# A nanobody against the strands and helices of a prophage protein

The nanobody covers a stretch of β-strand on its target, a prophage protein, where hydrophobic side chains flank an aspartate and the backbone is open to hydrogen bonding. Neighboring helices and a patch of arginine and tryptophan complete the surface.

Target sequence: MKDLTLKFADRADFSAFMESIGYYDDESMQGDILIDVIGNVYKETGELTEDGEPVCVKEDGYFVNVRIINDAKKSSIFDKYAIVVEHQLRGWM

Starting nanobody: EVQLVESGGGLVQAGESLRLSCAASGSTGIINLMGWYRQPPGKQREGVAAIYYNGSTDYAESVKGRFAISKANAKNTVYLQMNSLRPEDTAVYYCKVNRGDWNYWGQGTQVTVSS

Computed backbone of the complex, before any changes:
Amino acid sequence: MKDLTLKFADRADFSAFMESIGYYDDESMQGDILIDVIGNVYKETGELTEDGEPVCVKEDGYFVNVRIINDAKKSSIFDKYAIVVEHQLRGWM
Amino acid sequence: EVQLVESGGGLVQAGESLRLSCAASGSTGIINLMGWYRQPPGKQREGVAAIYYNGSTDYAESVKGRFAISKANAKNTVYLQMNSLRPEDTAVYYCKVNRGDWNYWGQGTQVTVSS
Repeated sequence: MKDLTLKFADRADFSAFMESIGYYDDESMQGDILIDVIGNVYKETGELTEDGEPVCVKEDGYFVNVRIINDAKKSSIFDKYAIVVEHQLRGWM
Repeated sequence: EVQLVESGGGLVQAGESLRLSCAASGSTGIINLMGWYRQPPGKQREGVAAIYYNGSTDYAESVKGRFAISKANAKNTVYLQMNSLRPEDTAVYYCKVNRGDWNYWGQGTQVTVSS
């Protein structure tokens, strides 16, 4: 089992990729590659306003977590989009 | 086309439990993931727990050991059992369903934990 974080340019880029690999037409692939669409991600800059509120910016990209079950060699189809993160993006900044 | 009906929120005292439900209707395709997010007062929405198509689960570190996510596939329903609740768990809890390349969100249910 292997977890990856993917970064696409936008939703349409993600949709086109998933269609190109035939994901929705292949039940075996659907069982082996689990999808969690994160979408847009916001990150605190570390700065505060004068009122003490965190300053946040939107990260570029459209983010998707995948979990690959029982076949690590399928992970190579994601190599173009895979990024390194310290922890999974679960809507926490 | 996916409709979500959330229930189970409310006001409780610290140490008590609540169980949230979210039923998805109108879905005819594969639901990749069902999950729960929450938005504490004055904060951004954050992930709480998720259950994947195959039944595997993930949790935010702050809720591990206290919260349990589960699903009933025949009903397209996800549950969040919240035990040992703390005041910091106070938030609007949102159901998320990911079908295809779309996320669908519930309307939110308020959970308030008083000390």

All structures and changes in binding described here are computer predictions, not laboratory measurements. Residues are numbered sequentially along each chain, without an antibody numbering scheme. Each candidate carries mutations in the binder and is compared with the reference, the best design so far.

## The arginine patch and the helices

The first candidate changes aspartate 58 to asparagine and tryptophan 102 to alanine. The aspartate forms salt bridges with target Arg67 and Arg90, and the tryptophan rests against target Arg11. Predicted affinity falls. No reliable pose emerges, and either lost charge pairing or lost packing could be responsible.

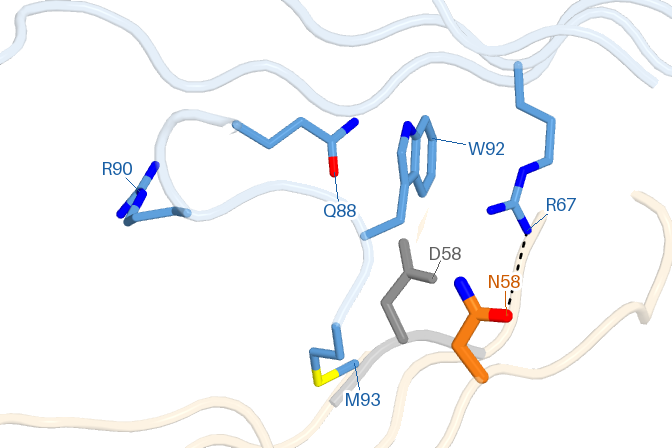
Aspartate 58 to asparagine near target Arg67 and Arg90, with the old side chain gray, the new one orange and target residues blue. The close-ups each come from a single predicted structure, whose polar contacts are dashed; some don't hold up in repeat predictions, and the text doesn't count them.

In CDR1, isoleucine 30 to valine shortens a side chain touching target Gln30. Predicted affinity rises, making this the reference. The valine meets target Tyr24 as well as Gln30, and binder Tyr53 gains a hydrogen bond to Gln30 and contact with target Gly31. The smaller residue may let the loops settle closer.

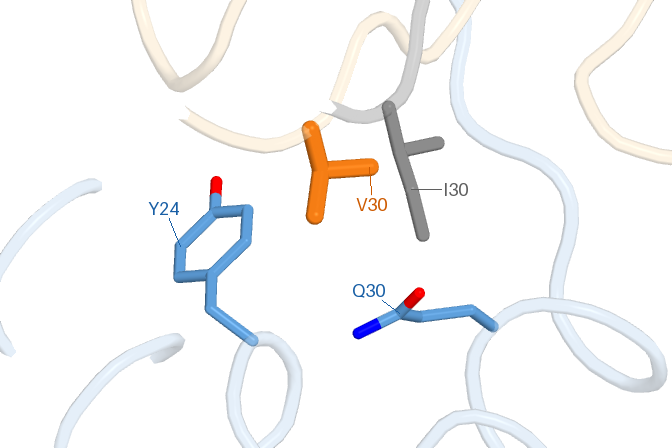
Isoleucine 30 to valine, beside target Tyr24 and Gln30.

## The central strand and its flanks

Tyrosine 59 to tryptophan comes with asparagine 98 to aspartate. The tyrosine has no steady partner, whereas the asparagine hydrogen-bonds to the backbone of target Val37. The pair is predicted to be very harmful, and the binder's placement becomes uncertain. Aspartate lacks the amide's hydrogen-bond donor and brings charge near target Asp36, a plausible but unisolated cause.

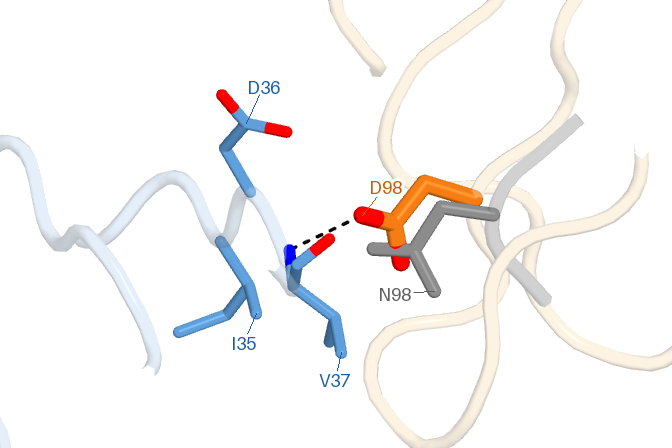
Asparagine 98 to aspartate, with target Ile35, Asp36 and Val37.

Aspartate 101 to serine alters a CDR3 residue with several target partners: a salt bridge to Arg11, a hydrogen bond to Ser15, packing against Phe14 and a backbone hydrogen bond to Tyr62. Predicted affinity falls sharply. No dependable pose remains, suggesting that this version of the loop needs its negative charge.

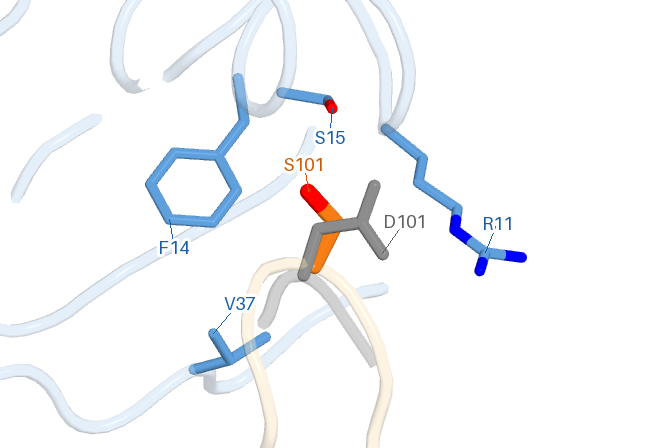
Aspartate 101 to serine, overlaid on the earlier pose beside target Arg11, Phe14 and Ser15.

The next candidate changes asparagine 32 to aspartate and tyrosine 53 to phenylalanine. The asparagine lies against target Ile35, while the tyrosine touches target Gly31 and hydrogen-bonds to Gln30. Predicted affinity falls steeply, with no convincing pose. Placing charge against a hydrophobic residue and removing the hydroxyl could both be costly.

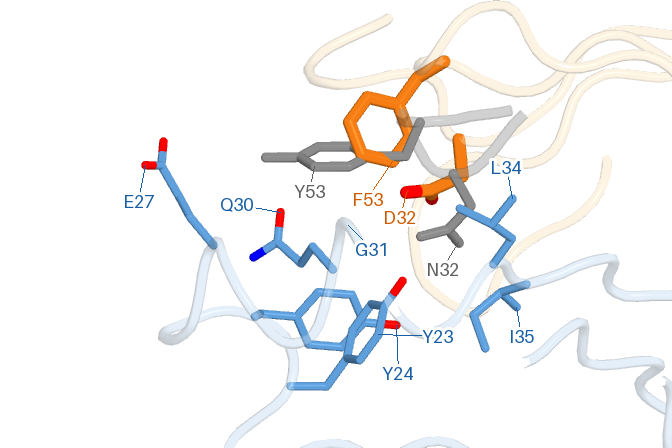
Asparagine 32 to aspartate and tyrosine 53 to phenylalanine, near target Gln30, Gly31 and Ile35.

Tyrosine 59 to leucine, at a position without steady contacts, accompanies aspartate 101 to asparagine, at the salt bridge to target Arg11. Together they are predicted to be very harmful. The pose is unresolved, but asparagine keeps aspartate's shape, so lost charge is again a suspect.

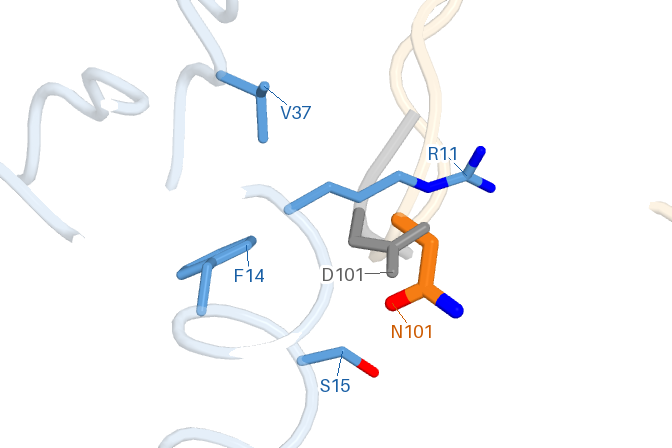
Aspartate 101 to asparagine, overlaid on the earlier pose near target Arg11 and Ser15.

Serine 56 to threonine is paired with asparagine 98 to tyrosine. The serine grazes target Leu34, and the asparagine bonds to the target's Val37 backbone. A large fall in predicted affinity follows, without a trustworthy pose. The aromatic ring may not fit where the small amide meets the strand.

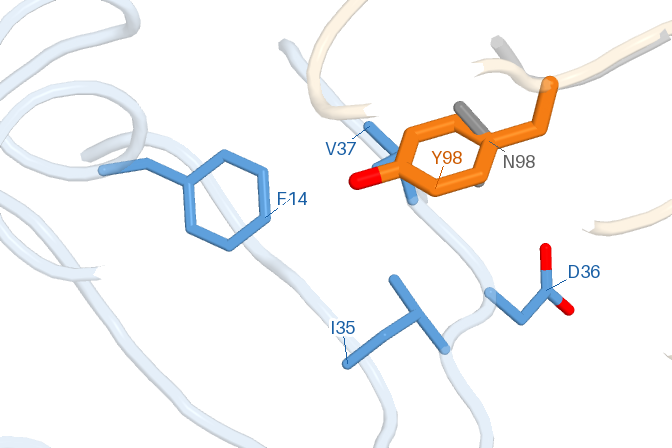
Asparagine 98 to tyrosine, overlaid on the earlier pose beside target Phe14 and Val37.

Leucine 33 to histidine replaces a side chain packed against target Asp36. This mutation alone is predicted to be very harmful. The binder has no settled position, perhaps because a flat, polar ring cannot reproduce leucine's fit.

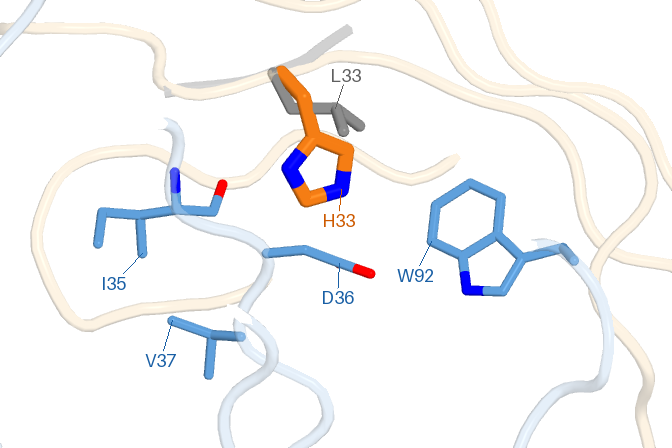
Leucine 33 to histidine, near target Asp36 and Trp92.

## Around target Tyr24 and Gln30

Glycine 100 to glutamate adds a side chain where the binder only brushes target Phe14, Tyr24 and Val37. Predicted affinity is about unchanged, so the reference stays. The glutamate leans on Tyr24 and binder Asp58 reaches target Trp92, apparently for little net gain.

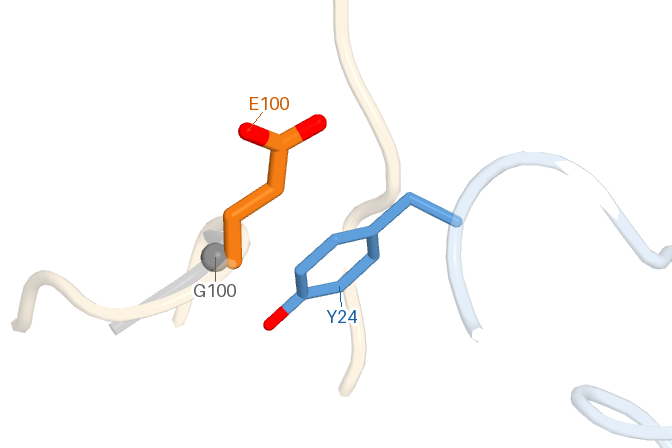
Glycine 100 to glutamate, beside target Tyr24.

Glycine 100 to glutamate is then combined with asparagine 32 to threonine, at the contact with target Ile35. Predicted affinity rises, and both mutations enter the reference. The threonine keeps the Ile35 contact, and the glutamate touches target Tyr24 and bonds to it through its own backbone. Binder Asn103 gains a hydrogen bond to the backbone of target Ile38, and binder Asp58 again meets target Trp92. Since the glutamate alone is neutral, threonine probably matters, by itself or in combination; its branched side chain may suit Ile35.

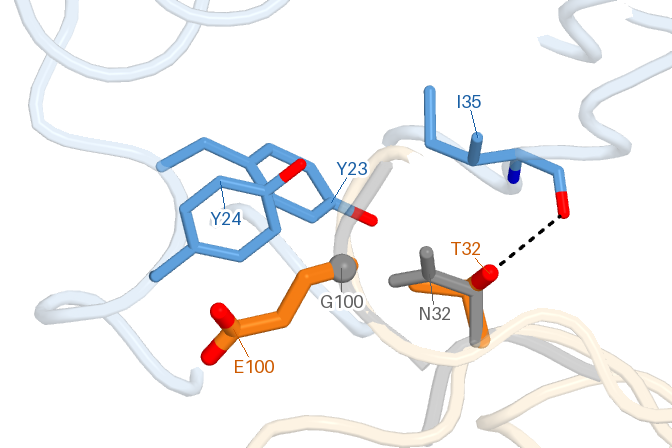
Glycine 100 to glutamate and asparagine 32 to threonine, with target Tyr23, Tyr24 and Ile35.

Tyrosine 53 to arginine replaces the ring that contacts target Gln30 and Gly31. The mutation is predicted to be harmless but no better, and is not kept. Arginine preserves the hydrogen bond to Gln30, which may suffice without the packing. In the binder's framework, Tyr37 gains contact with target Arg90, while Gln44 loses its bond to target Glu44.

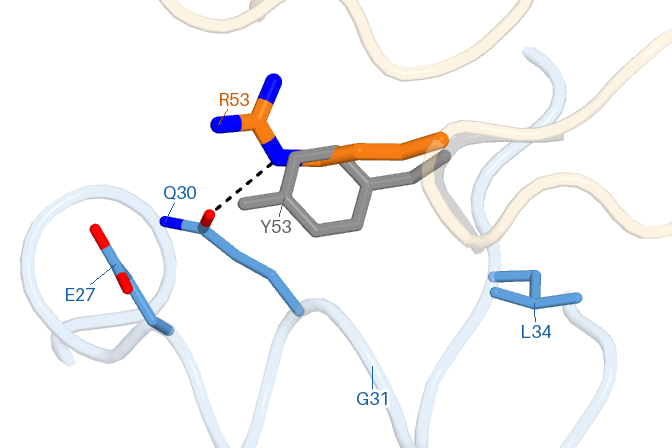
Tyrosine 53 to arginine, near target Glu27, Gln30 and Gly31.

## Target Leu34, Asp36 and the surrounding surface

One candidate changes tyrosine 52 to glycine, asparagine 54 to arginine and asparagine 98 to aspartate. The first two original residues cover target Leu34, and the third bonds to the target's Val37 backbone. Predicted affinity falls a long way. With no reliable pose, uncovering Leu34 cannot be separated from disturbing the backbone bond.

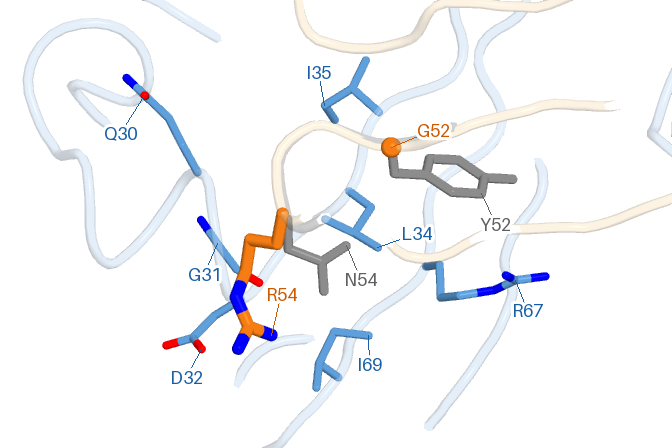
Tyrosine 52 to glycine and asparagine 54 to arginine, overlaid on the earlier pose near target Leu34 and Arg67.

Tyrosine 59 to phenylalanine removes the hydroxyl from a residue that just reaches target Trp92. Predicted affinity holds level, and the reference stands. The phenylalanine makes no lasting contact, consistent with a peripheral position.

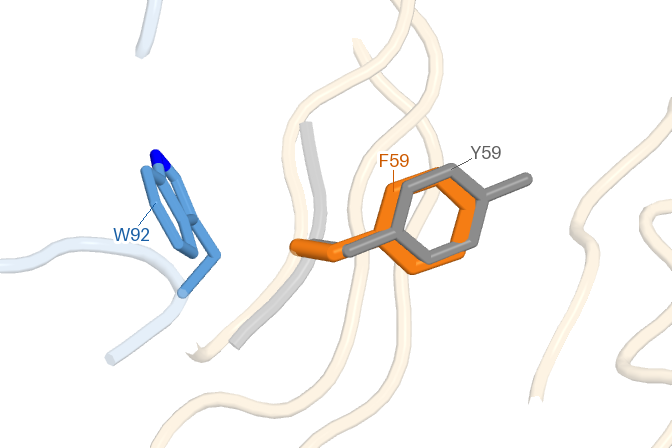
Tyrosine 59 to phenylalanine, with target Trp92.

Leucine 33 to aspartate changes a residue now touching target Asp36 and Trp92. Predicted affinity falls sharply. The new carboxylate sits close to Asp36 and probably repels it. Although binder Tyr52 gains contact with Asp36, binder Asn98 loses its bond to target Val37, and binder Trp102 leaves target Tyr62.

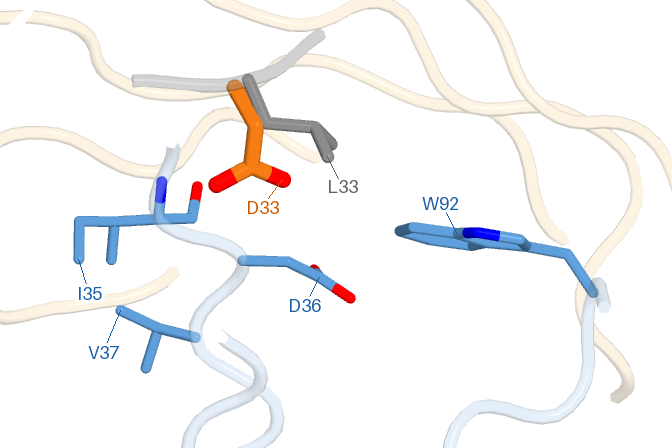
Leucine 33 to aspartate, beside target Asp36, Val37 and Trp92.

Next come threonine 32 to phenylalanine, asparagine 54 to aspartate and aspartate 58 to asparagine. The first two positions touch target Ile35 and Leu34 respectively, while the third pairs with target Arg67 and rests on Trp92. The set is predicted to be very harmful and gives no clear pose. Crowding, charge beside a leucine and the lost salt bridge are all possible causes.

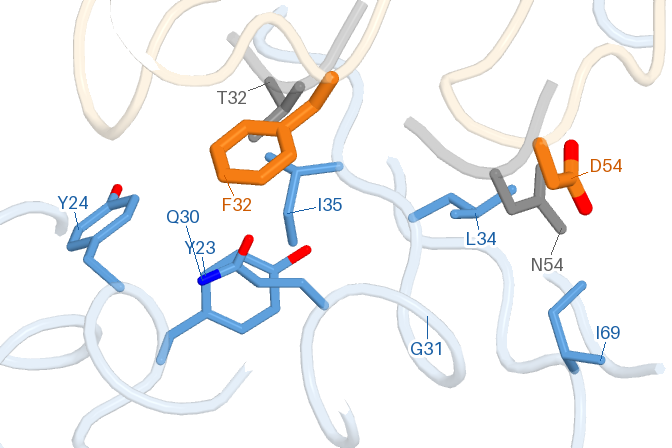
Threonine 32 to phenylalanine and asparagine 54 to aspartate, near target Leu34 and Ile35.

Another candidate combines tyrosine 53 to arginine, serine 56 to threonine and aspartate 101 to serine. On the target, the old residues respectively bond to Gln30, skim Leu34 and form the salt bridge with Arg11. The combination is predicted to be helpful and becomes the reference. Arginine keeps the Gln30 bond, threonine packs against Leu34, and serine hydrogen-bonds to Arg11 while still contacting target Phe14, Ser15 and Tyr62. Binder Tyr37 gains a bond to target Arg90, and binder Tyr52 reaches target Ile35. Meanwhile, binder Glu100 loses its bond to target Tyr24, and binder Trp102 its contact with Tyr62.

No single mutation can take the credit. Serine at 101 is predicted to be very harmful in the earlier background, and the contacts do not settle why it is accepted here. Possibly binder Glu100 now supplies the loop's negative charge.

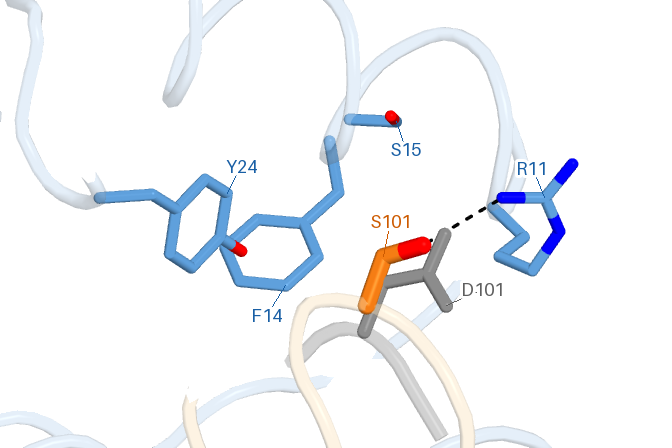
Aspartate 101 to serine, with target Arg11, Phe14, Ser15 and Tyr24.

Tyrosine 52 to arginine replaces a ring lying across target Leu34, Ile35 and Asp36. Predicted affinity falls heavily, and the pose becomes unreliable. Arginine probably forfeits the ring's broad packing and may be repelled by target Arg67.

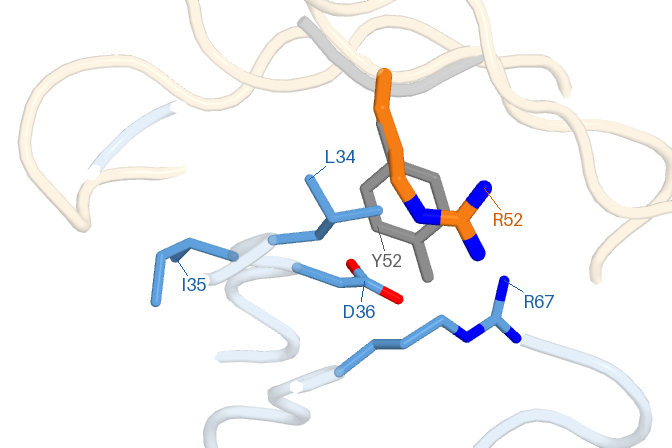
Tyrosine 52 to arginine, overlaid on the earlier pose beside target Leu34, Ile35, Asp36 and Arg67.

## The whole interface

The best design carries Val30, Thr32, Arg53, Thr56, Glu100 and Ser101. Its predicted affinity is far above that of the start, though the modelled interface is only moderately certain.

Final nanobody: EVQLVESGGGLVQAGESLRLSCAASGSTGVITLMGWYRQPPGKQREGVAAIYRNGTTDYAESVKGRFAISKANAKNTVYLQMNSLRPEDTAVYYCKVNRESWNYWGQGTQVTVSS

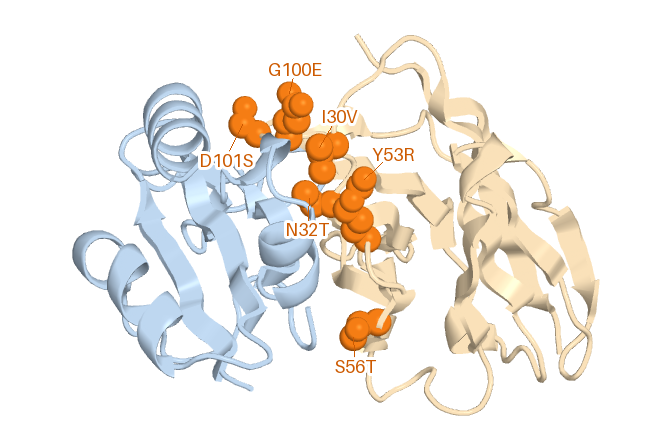
The final complex, with the target pale blue, the binder pale orange and side chains that differ from the start as orange spheres.

Along the target's central strand, the predictions favor close packing and backbone hydrogen bonds. Binder Tyr52, Asn54 and Thr56 cover target Leu34, and binder Thr32 packs against target Ile35 and, in the final model, bonds to its backbone. Binder Leu33 rests on target Asp36, which pairs with binder Lys96, while binder Asn98 and Asn103 bond to the target's Val37 backbone. Single mutations most directly support an aliphatic residue at 33 and an aromatic one at 52.

Around that core, the predictions favor a binder with a small hydrophobic residue at 30, a hydrogen-bond partner for target Gln30 at 53, and probably an acid at 58 facing target Arg67. They disfavor histidine or aspartate at 33, arginine at 52, and removing the acid at 101 while 100 is still glycine. Replacing Asn98 or Trp102, or putting charge or bulk at 32, also looks risky, although that evidence comes only from combined mutations.